Tracing the interface between a nanobody and an aminopeptidase domain

The surface covered by this nanobody was a largely helical face of the C-terminal domain of an M1 alanyl aminopeptidase from Pseudomonadota, where aromatic and aliphatic side chains lay among charged ones. All structures and binding effects described here were computed, and none was measured.

Target sequence: MGTPNRIHAVSGGLAANPVNTWSFGVDHFIELAAYLDEKNPILGSRLLQVLSRWYTLAEPQRSQVQQALKALQPKVKSKNVAETLNSLLSI

Starting nanobody: QVQLQESGGGLVQAGGSLRLSCAASGRTFSTITMGWFRQAPGKEREFVAAIGLYLGFTNYADSVKGRFTISRDNAKNTVYLQMNSLKPEDTAVYYCAAADVSGLPLAFDYWGQGTQVTVSS

Computed backbone of the complex, before any changes:
Amino acid sequence: MGTPNRIHAVSGGLAANPVNTWSFGVDHFIELAAYLDEKNPILGSRLLQVLSRWYTLAEPQRSQVQQALKALQPKVKSKNVAETLNSLLSI
Amino acid sequence: QVQLQESGGGLVQAGGSLRLSCAASGRTFSTITMGWFRQAPGKEREFVAAIGLYLGFTNYADSVKGRFTISRDNAKNTVYLQMNSLKPEDTAVYYCAAADVSGLPLAFDYWGQGTQVTVSS
Repeated sequence: MGTPNRIHAVSGGLAANPVNTWSFGVDHFIELAAYLDEKNPILGSRLLQVLSRWYTLAEPQRSQVQQALKALQPKVKSKNVAETLNSLLSI
Repeated sequence: QVQLQESGGGLVQAGGSLRLSCAASGRTFSTITMGWFRQAPGKEREFVAAIGLYLGFTNYADSVKGRFTISRDNAKNTVYLQMNSLKPEDTAVYYCAAADVSGLPLAFDYWGQGTQVTVSS
């Protein structure tokens, strides 16, 4: 966690745009999964399992998650992340 | 740690364009998202745009959609903000920010010192 100014700036910016806040959070989460696919595939796989019930989300959140997962799929190199990702996308 | 250096700010007439740059240095290997915030006098700092460094997902504040474009050059550890159709309301100090893998998903851990953008009518 940074200085009080960093925390305040993040809070203020995120609170001003709730839809972008959730969408940004999904994008950031998937970027982290892509990083872990390279650096620690077991952890990357476990991270993605947090989204195991993504298909129960209401719109527009459900579509945003689906789009992010599909965008991640062709970039995955590890078997661990690929297997979890394929399972998530097999409804 | 990660150090962020903004450049490209200045004075421009309404309707004009500017391109901001933010170069990251230091321990950049675990930085996964970079973005821009801005703060006008007497106002709270607000989110402008963000880009993921692995997949390249972008997010924009509604007030800048269609006018600003965030992009990246991972080889140079640099992120850009192309600002077109500038309005006096865009006048602010623009801050570059970066999020690390160890931080919270919506928290930026590193900040630049800011670059002034002034749009005159």

Residues were numbered sequentially along each chain, without an antibody numbering scheme. Initially, the binder's CDR2 loop gathered around target Glu31, while CDR1 and CDR3 both reached target Phe24, Leu32 and Tyr35. Each mutant was built from, and compared with, the best design so far, called the reference.

Introducing Leu53 to Trp, Tyr54 to Arg and Ala107 to Glu into the binder raised its predicted affinity. In CDR2, Arg54 kept the tyrosine's contacts with target Glu31, Ala34 and Tyr35 and added a salt bridge to target Glu38. Trp53 gained a backbone hydrogen bond to Glu31, while position 107 in CDR3 stayed out of steady contact. The new charge pair was a plausible contributor, though it was not tested alone. All three mutations entered the reference.

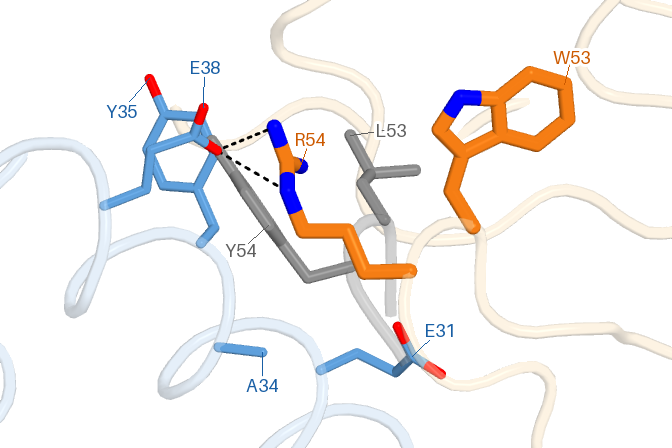
Tyr54 to Arg and Leu53 to Trp near target Glu31, Ala34, Tyr35 and Glu38, with old side chains gray, new ones orange and target residues blue. These views use one predicted model apiece and draw its polar contacts as dashes; a bond that most other predictions lack is treated as absent in the text.

Binding was next examined for Gly52 to Leu, Gly103 to Ser and Leu104 to Phe, and the prediction was a loss relative to the reference. All three made new contacts: Leu52 with target Phe24, Asp27, His28 and Glu31, and the two CDR3 residues with target His28. However, the binder shifted, and its Ile32 lost target His28, Glu31 and Leu32. The added bulk may have displaced an existing fit.

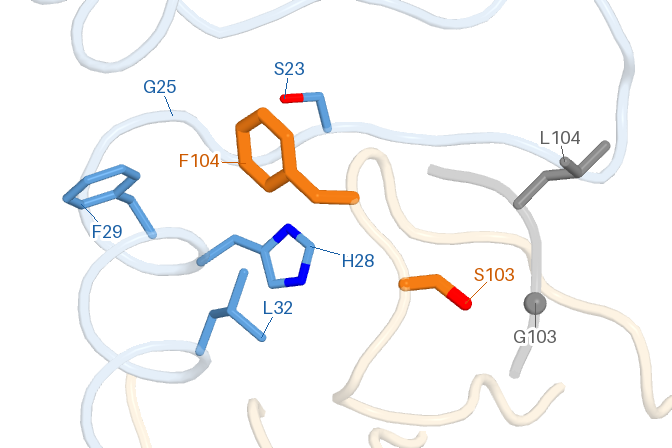
Leu104 to Phe and Gly103 to Ser near target His28 and Leu32, with the old binder superimposed on the new pose.

Our model estimated that Arg54 to Val with Leu55 to His greatly diminished binding. No reliable pose emerged, so the new contacts could not be read. Valine could not replace the salt bridge to target Glu38, and the more polar histidine probably suited the patch formed by target Ile30, Ala34 and Leu72 less well than leucine had.

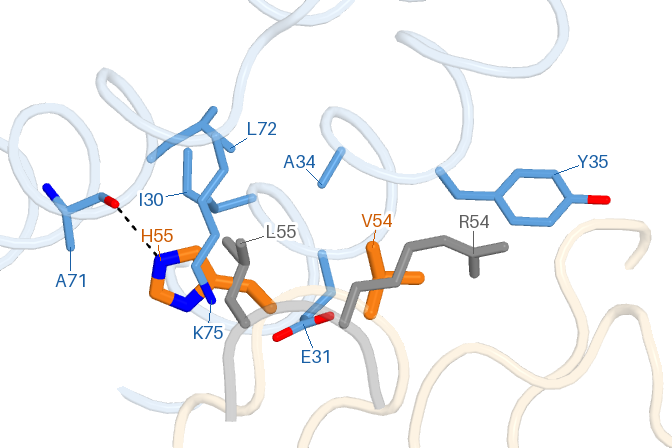
Leu55 to His and Arg54 to Val beside target Ile30, Glu31, Ala34, Tyr35 and Leu72.

Introducing Ser30 to Asn and Pro105 to Leu raised the predicted affinity. In CDR1, serine had only grazed target Tyr35, whereas the longer asparagine formed a hydrogen bond with it. Leu105 in CDR3 kept the proline's contact with target Val10 but not Ala9, and binder Trp53 lost its bond to target Glu31. The added reach at position 30 may have helped, and both mutations were carried forward.

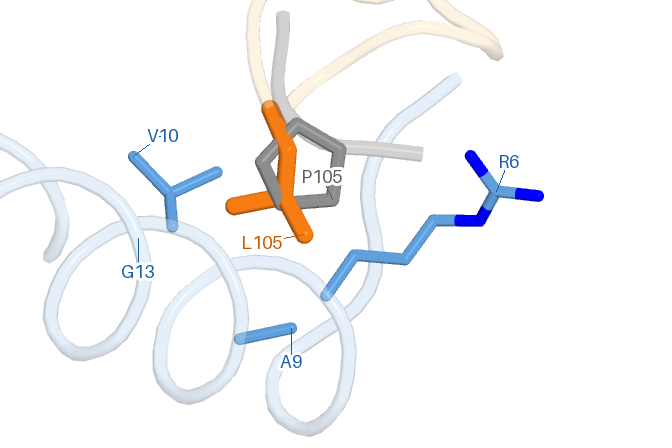
Pro105 to Leu near target Arg6, Ala9, Val10 and Gly13.

For Arg54 to Tyr with Val101 to Tyr, the computed result was a large loss, and the complex could not be modelled with confidence. The first mutation removed the charge facing target Glu38, and the second put a large ring where valine had met target Tyr35. Because the starting binder had accommodated Tyr54, crowding at position 101 may have shared the blame.

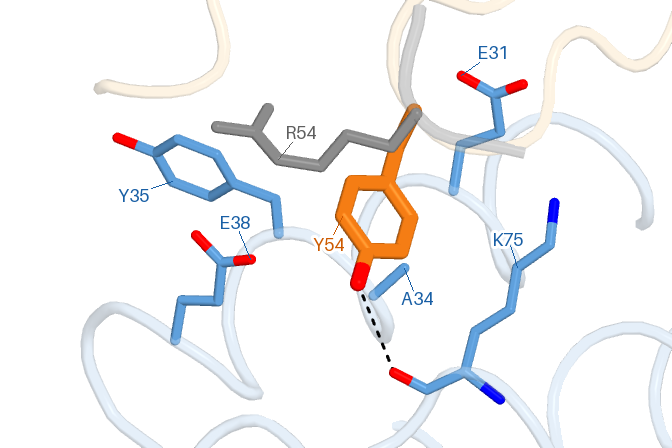
Arg54 to Tyr near target Glu31, Ala34, Tyr35 and Glu38.

The model estimated that Phe29 to Trp with Leu105 to Gln diminished binding. Phenylalanine had rested against target Lys39, but tryptophan merely brushed target Tyr35. Glutamine gave up the nonpolar contact with target Val10 and only skimmed His28. Binder Trp53 recovered its bond to target Glu31, evidently without making up for these losses.

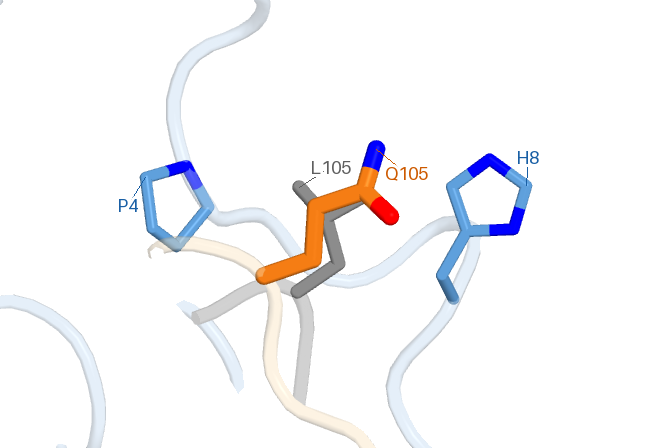
Leu105 to Gln near target Pro4 and His8, with the old binder superimposed on the new pose.

Introducing Thr33 to Leu, Ala99 to Ser and Val101 to Pro sharply lowered the predicted affinity. Thr33 in CDR1 had been hydrogen-bonded to target His28, a role leucine could not fill without a hydroxyl. Ser99 made no steady contact, and Pro101 stayed against target Tyr35. As the pose moved, binder Asn30 also lost its bond to Tyr35, and binder Ile32 parted from target His28.

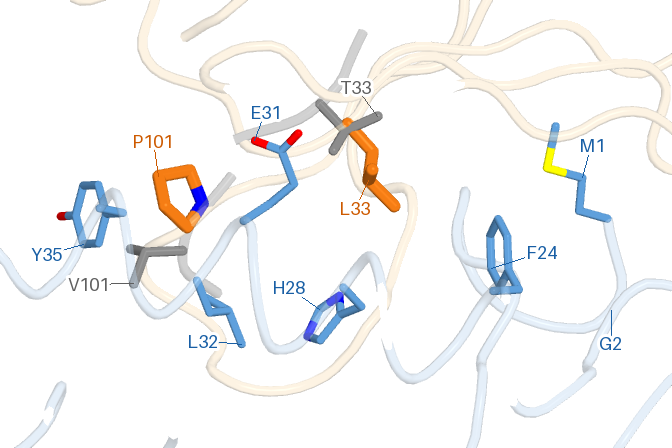
Thr33 to Leu and Val101 to Pro near target Phe24, His28, Leu32 and Tyr35.

When Phe29 to Asp was combined with Ala99 to Ser and Val101 to Pro, the prediction was a gain over the reference. Asp29 turned a packing contact with target Lys39 into a salt bridge, while Ser99 and Pro101 touched much the same residues as their predecessors. The previous mutant shared both CDR3 mutations, so the contrast pointed to keeping Thr33, gaining Asp29, or both. This mutant became the reference.

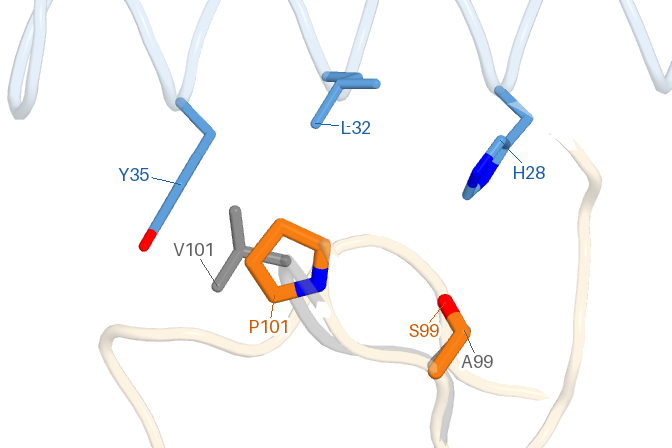
Val101 to Pro and Ala99 to Ser near target His28, Leu32 and Tyr35, with the old binder superimposed on the new pose.

Our model estimated that Pro101 to Arg with Leu106 to Arg strongly diminished binding. Proline had lain against target Tyr35, and leucine against target Phe24 and His28. Neither arginine kept those contacts, and the shifted binder lost its salt bridge to target Lys39. Long, charged side chains seemed poorly matched to these ring surfaces.

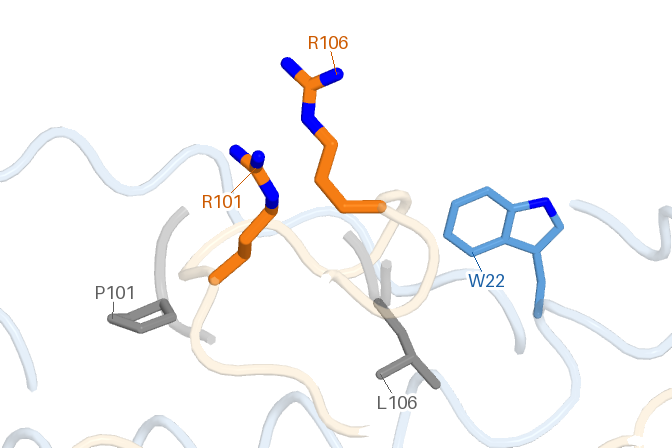
Leu106 to Arg and Pro101 to Arg, shown with target Trp22 and with the old binder superimposed on the new pose.

Introducing Gly52 to Leu, Gly56 to Ala and Pro101 to Leu greatly lowered the predicted affinity. Leu101 preserved the contact with target Tyr35, but position 56 lost its backbone hydrogen bond to target Glu31. Leu52 again pressed into the target helix, and binder Ile32 again lost target His28 and Glu31, which suggested that position 52 had little spare room.

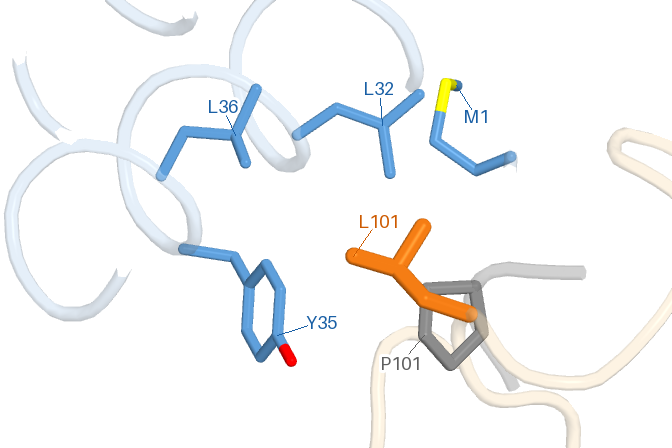
Pro101 to Leu near target Leu32, Tyr35 and Leu36, with the old binder superimposed on the new pose.

For Leu55 to Ile, Gly103 to Tyr and Leu106 to Ile, the computed result was approximate parity with the reference. Ile55 retained most of the leucine's partners, exchanging target Ile30 for Ala71, and Ile106 still met target Phe24 and His28. Tyr103 reached target Leu32 and Leu43 without a net benefit. Both leucine sites apparently accepted a similar aliphatic residue, but the reference was left unchanged.

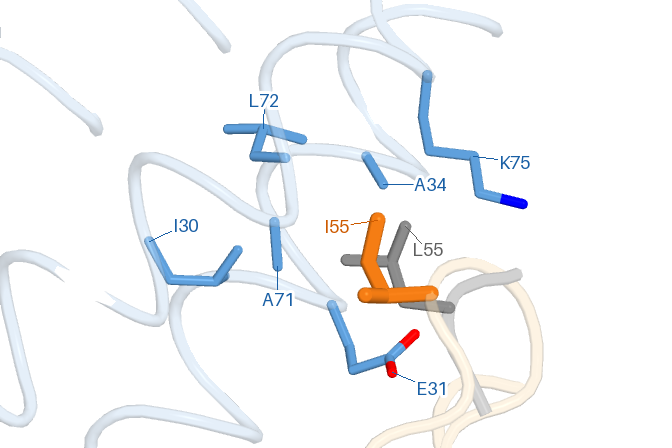
Leu55 to Ile among target Ile30, Glu31, Ala34, Ala71, Leu72 and Lys75.

The model estimated that Leu55 to Arg, Gly56 to Asn and Leu106 to Tyr severely diminished binding. Arg55 formed a salt bridge with target Glu31, but left the hydrophobic patch and approached the like charge of target Lys75. Binder positions 54, 55 and 56 all lost their backbone bonds to Glu31, and Tyr106 left target Phe24 and His28. A new charge pair seemed poor compensation for that network.

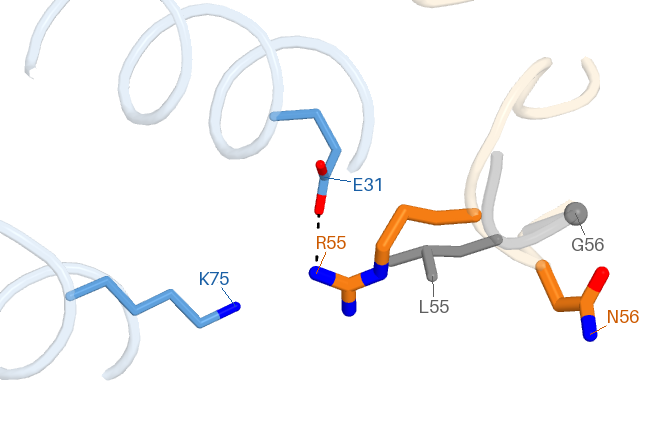
Leu55 to Arg and Gly56 to Asn near target Glu31 and Lys75, with the old binder superimposed on the new pose.

Introducing Arg54 to Ile, Ser99 to Ala and Pro101 to Val lowered the predicted affinity by a wide margin. Isoleucine kept target Glu31, Ala34 and Tyr35 but could not pair with Glu38. Ala99 still only grazed target His28, and Val101 touched target Leu32 as well as Tyr35. The shifted binder also lost the bridge from its Asp29 to target Lys39, so weaker charge pairing was a likely cause.

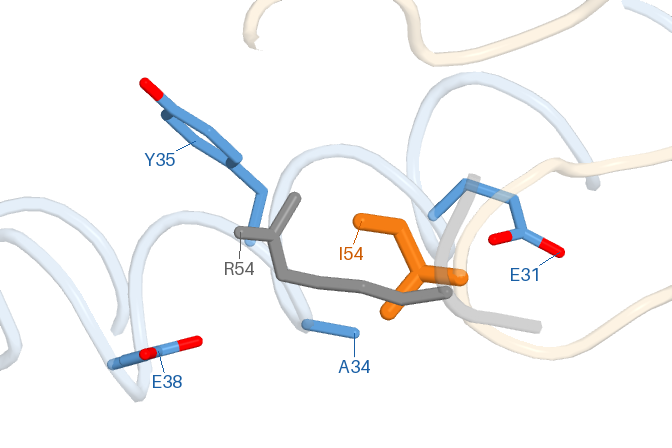
Arg54 to Ile near target Glu31, Ala34, Tyr35 and Glu38.

Binding was then examined for Thr33 to Ile with Gly52 to Arg, and a large loss was predicted. Isoleucine is branched like threonine but lacks its hydroxyl, and the bond to target His28 disappeared. Arg52 lay against target His28 and Glu31 without forming a salt bridge. Binder Ile32 lost its contact with Glu31, as it had whenever position 52 was enlarged.

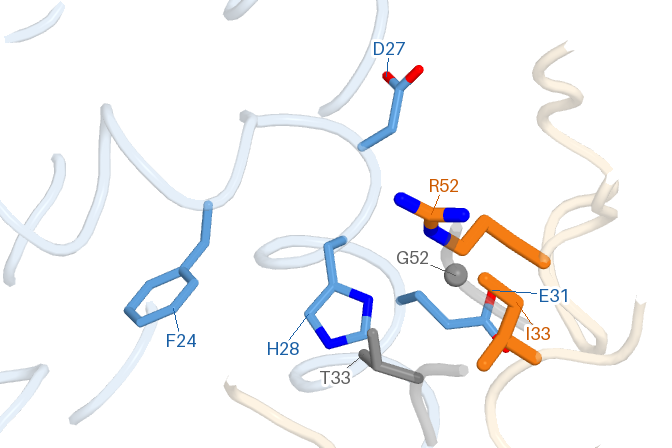
Gly52 to Arg and Thr33 to Ile near target Phe24, Asp27, His28 and Glu31.

Our model estimated that Asp29 to Phe, Thr33 to Tyr and Arg54 to Leu greatly diminished binding. The salt bridges to target Lys39 and Glu38 both vanished. Tyr33 did form hydrogen bonds, but to the backbone of target Asp27 and His28, and binder Asn59 lost its bond to Asp27. A hydroxyl on so large a side chain apparently did not rescue the interface.

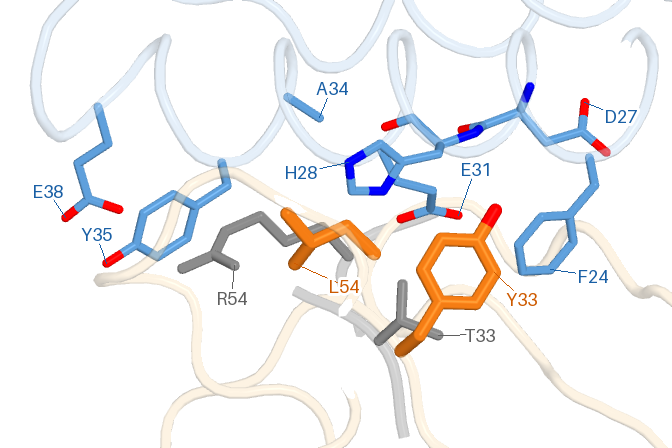
Arg54 to Leu and Thr33 to Tyr near target Asp27, His28, Glu31 and Glu38.

Introducing Asn30 to Ser, Thr33 to Ser and Pro101 to Val sharply lowered the predicted affinity. Ser30 and Val101 still touched target Tyr35, but the asparagine's hydrogen bond was gone. Ser33 kept a hydroxyl yet no longer bonded to target His28, perhaps because threonine's methyl group had helped to orient it.

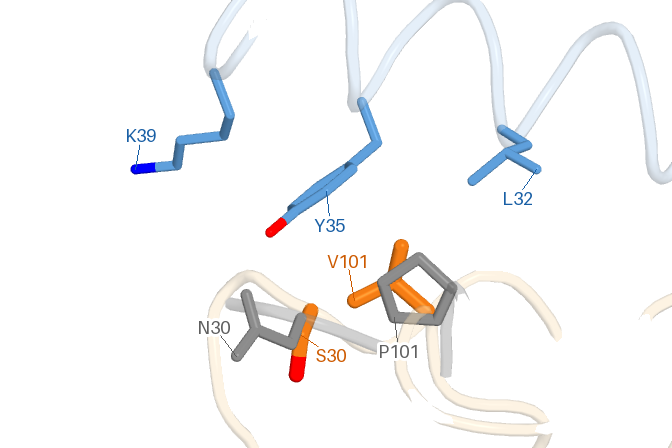
Pro101 to Val and Asn30 to Ser near target Leu32, Tyr35 and Lys39.

For Leu55 to Phe with Leu106 to His, the computed result was a large loss. Phenylalanine kept all the leucine's partners, while histidine retained target Phe24 but lost His28. The pose shifted, and the binder's framework residues Phe37 and Trp111 left target Ala9. These modest changes did not readily explain the size of the loss.

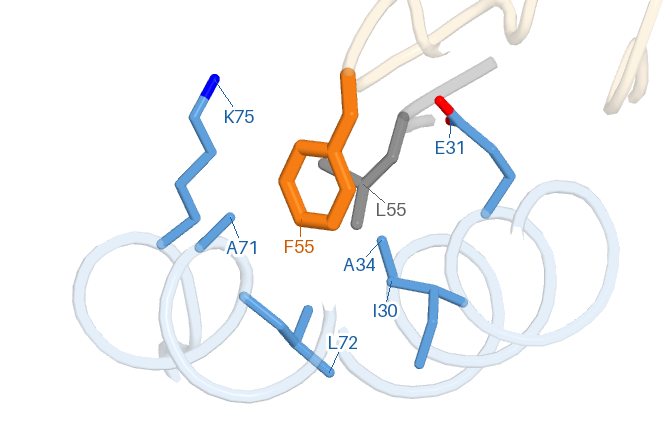
Leu55 to Phe among target Ile30, Glu31, Ala34, Ala71, Leu72 and Lys75.

The model estimated that Gly56 to Glu with Thr58 to Ile, both in CDR2, boosted binding. Glu56 kept the backbone bond to target Glu31, showing that glycine was not required there, and position 58 remained barely in reach of target Asp27. Binder Phe37 and Trp111 left target Ala9 here too, so that contact appeared dispensable. The contacts did not explain the gain, and both mutations were kept.

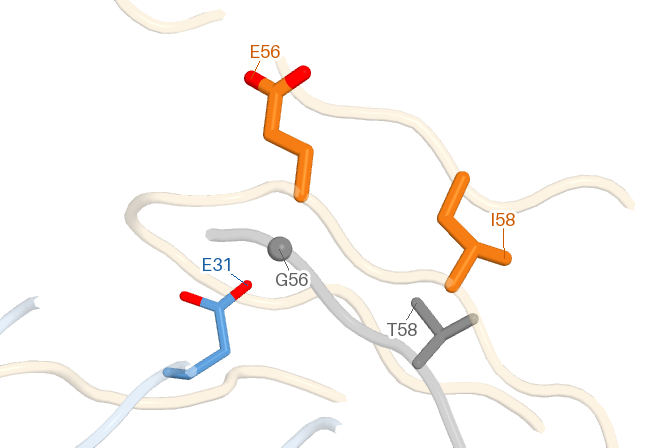
Gly56 to Glu and Thr58 to Ile near target Glu31.

This mutant was the best design overall, with a confidently modelled interface and far better predicted binding than the start. It carried Asp29, Asn30, Trp53, Arg54, Glu56, Ile58, Ser99, Pro101, Leu105 and Glu107 as its mutations.

Final nanobody: QVQLQESGGGLVQAGGSLRLSCAASGRTDNTITMGWFRQAPGKEREFVAAIGWRLEFINYADSVKGRFTISRDNAKNTVYLQMNSLKPEDTAVYYCAASDPSGLLLEFDYWGQGTQVTVSS

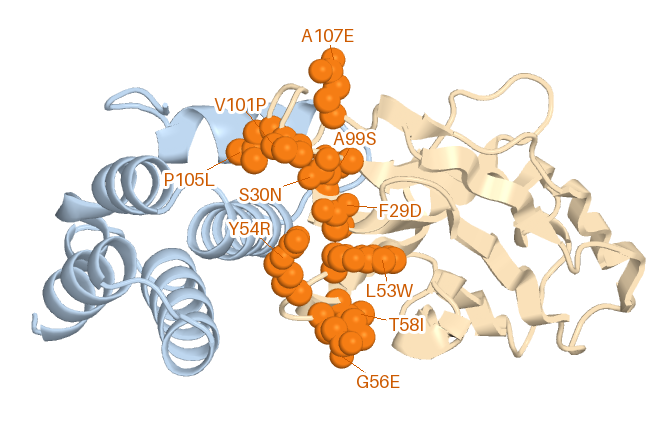
The final complex, with the target pale blue, the binder pale orange and side chains that differ from the start as orange spheres.

The predictions favored a binder whose CDR2 backbone, from positions 53 to 57, hydrogen-bonded to target Glu31. Beside this anchor, they favored leucine or isoleucine at binder position 55, facing target Ala34 and Leu72, and at 106, facing target Phe24 and His28. Binder Ile32, Phe57, Asn59 and Phe108 supplied further contacts but were never varied. The preferred polar pairs joined binder Arg54 to target Glu38, Asp29 to target Lys39, Asn30 to target Tyr35 and Thr33 to target His28, with a compact proline at binder position 101 also against Tyr35.

The predictions disfavored enlarging binder Gly52, replacing Thr33, removing the charge of Arg54, and putting charged or aromatic side chains at 55, 101 or 106. Because mutations always came in groups, these preferences were inferences from recurring patterns. Overall, the modelled target favored complementary charges at the edge of the site and closely fitting side chains at its center.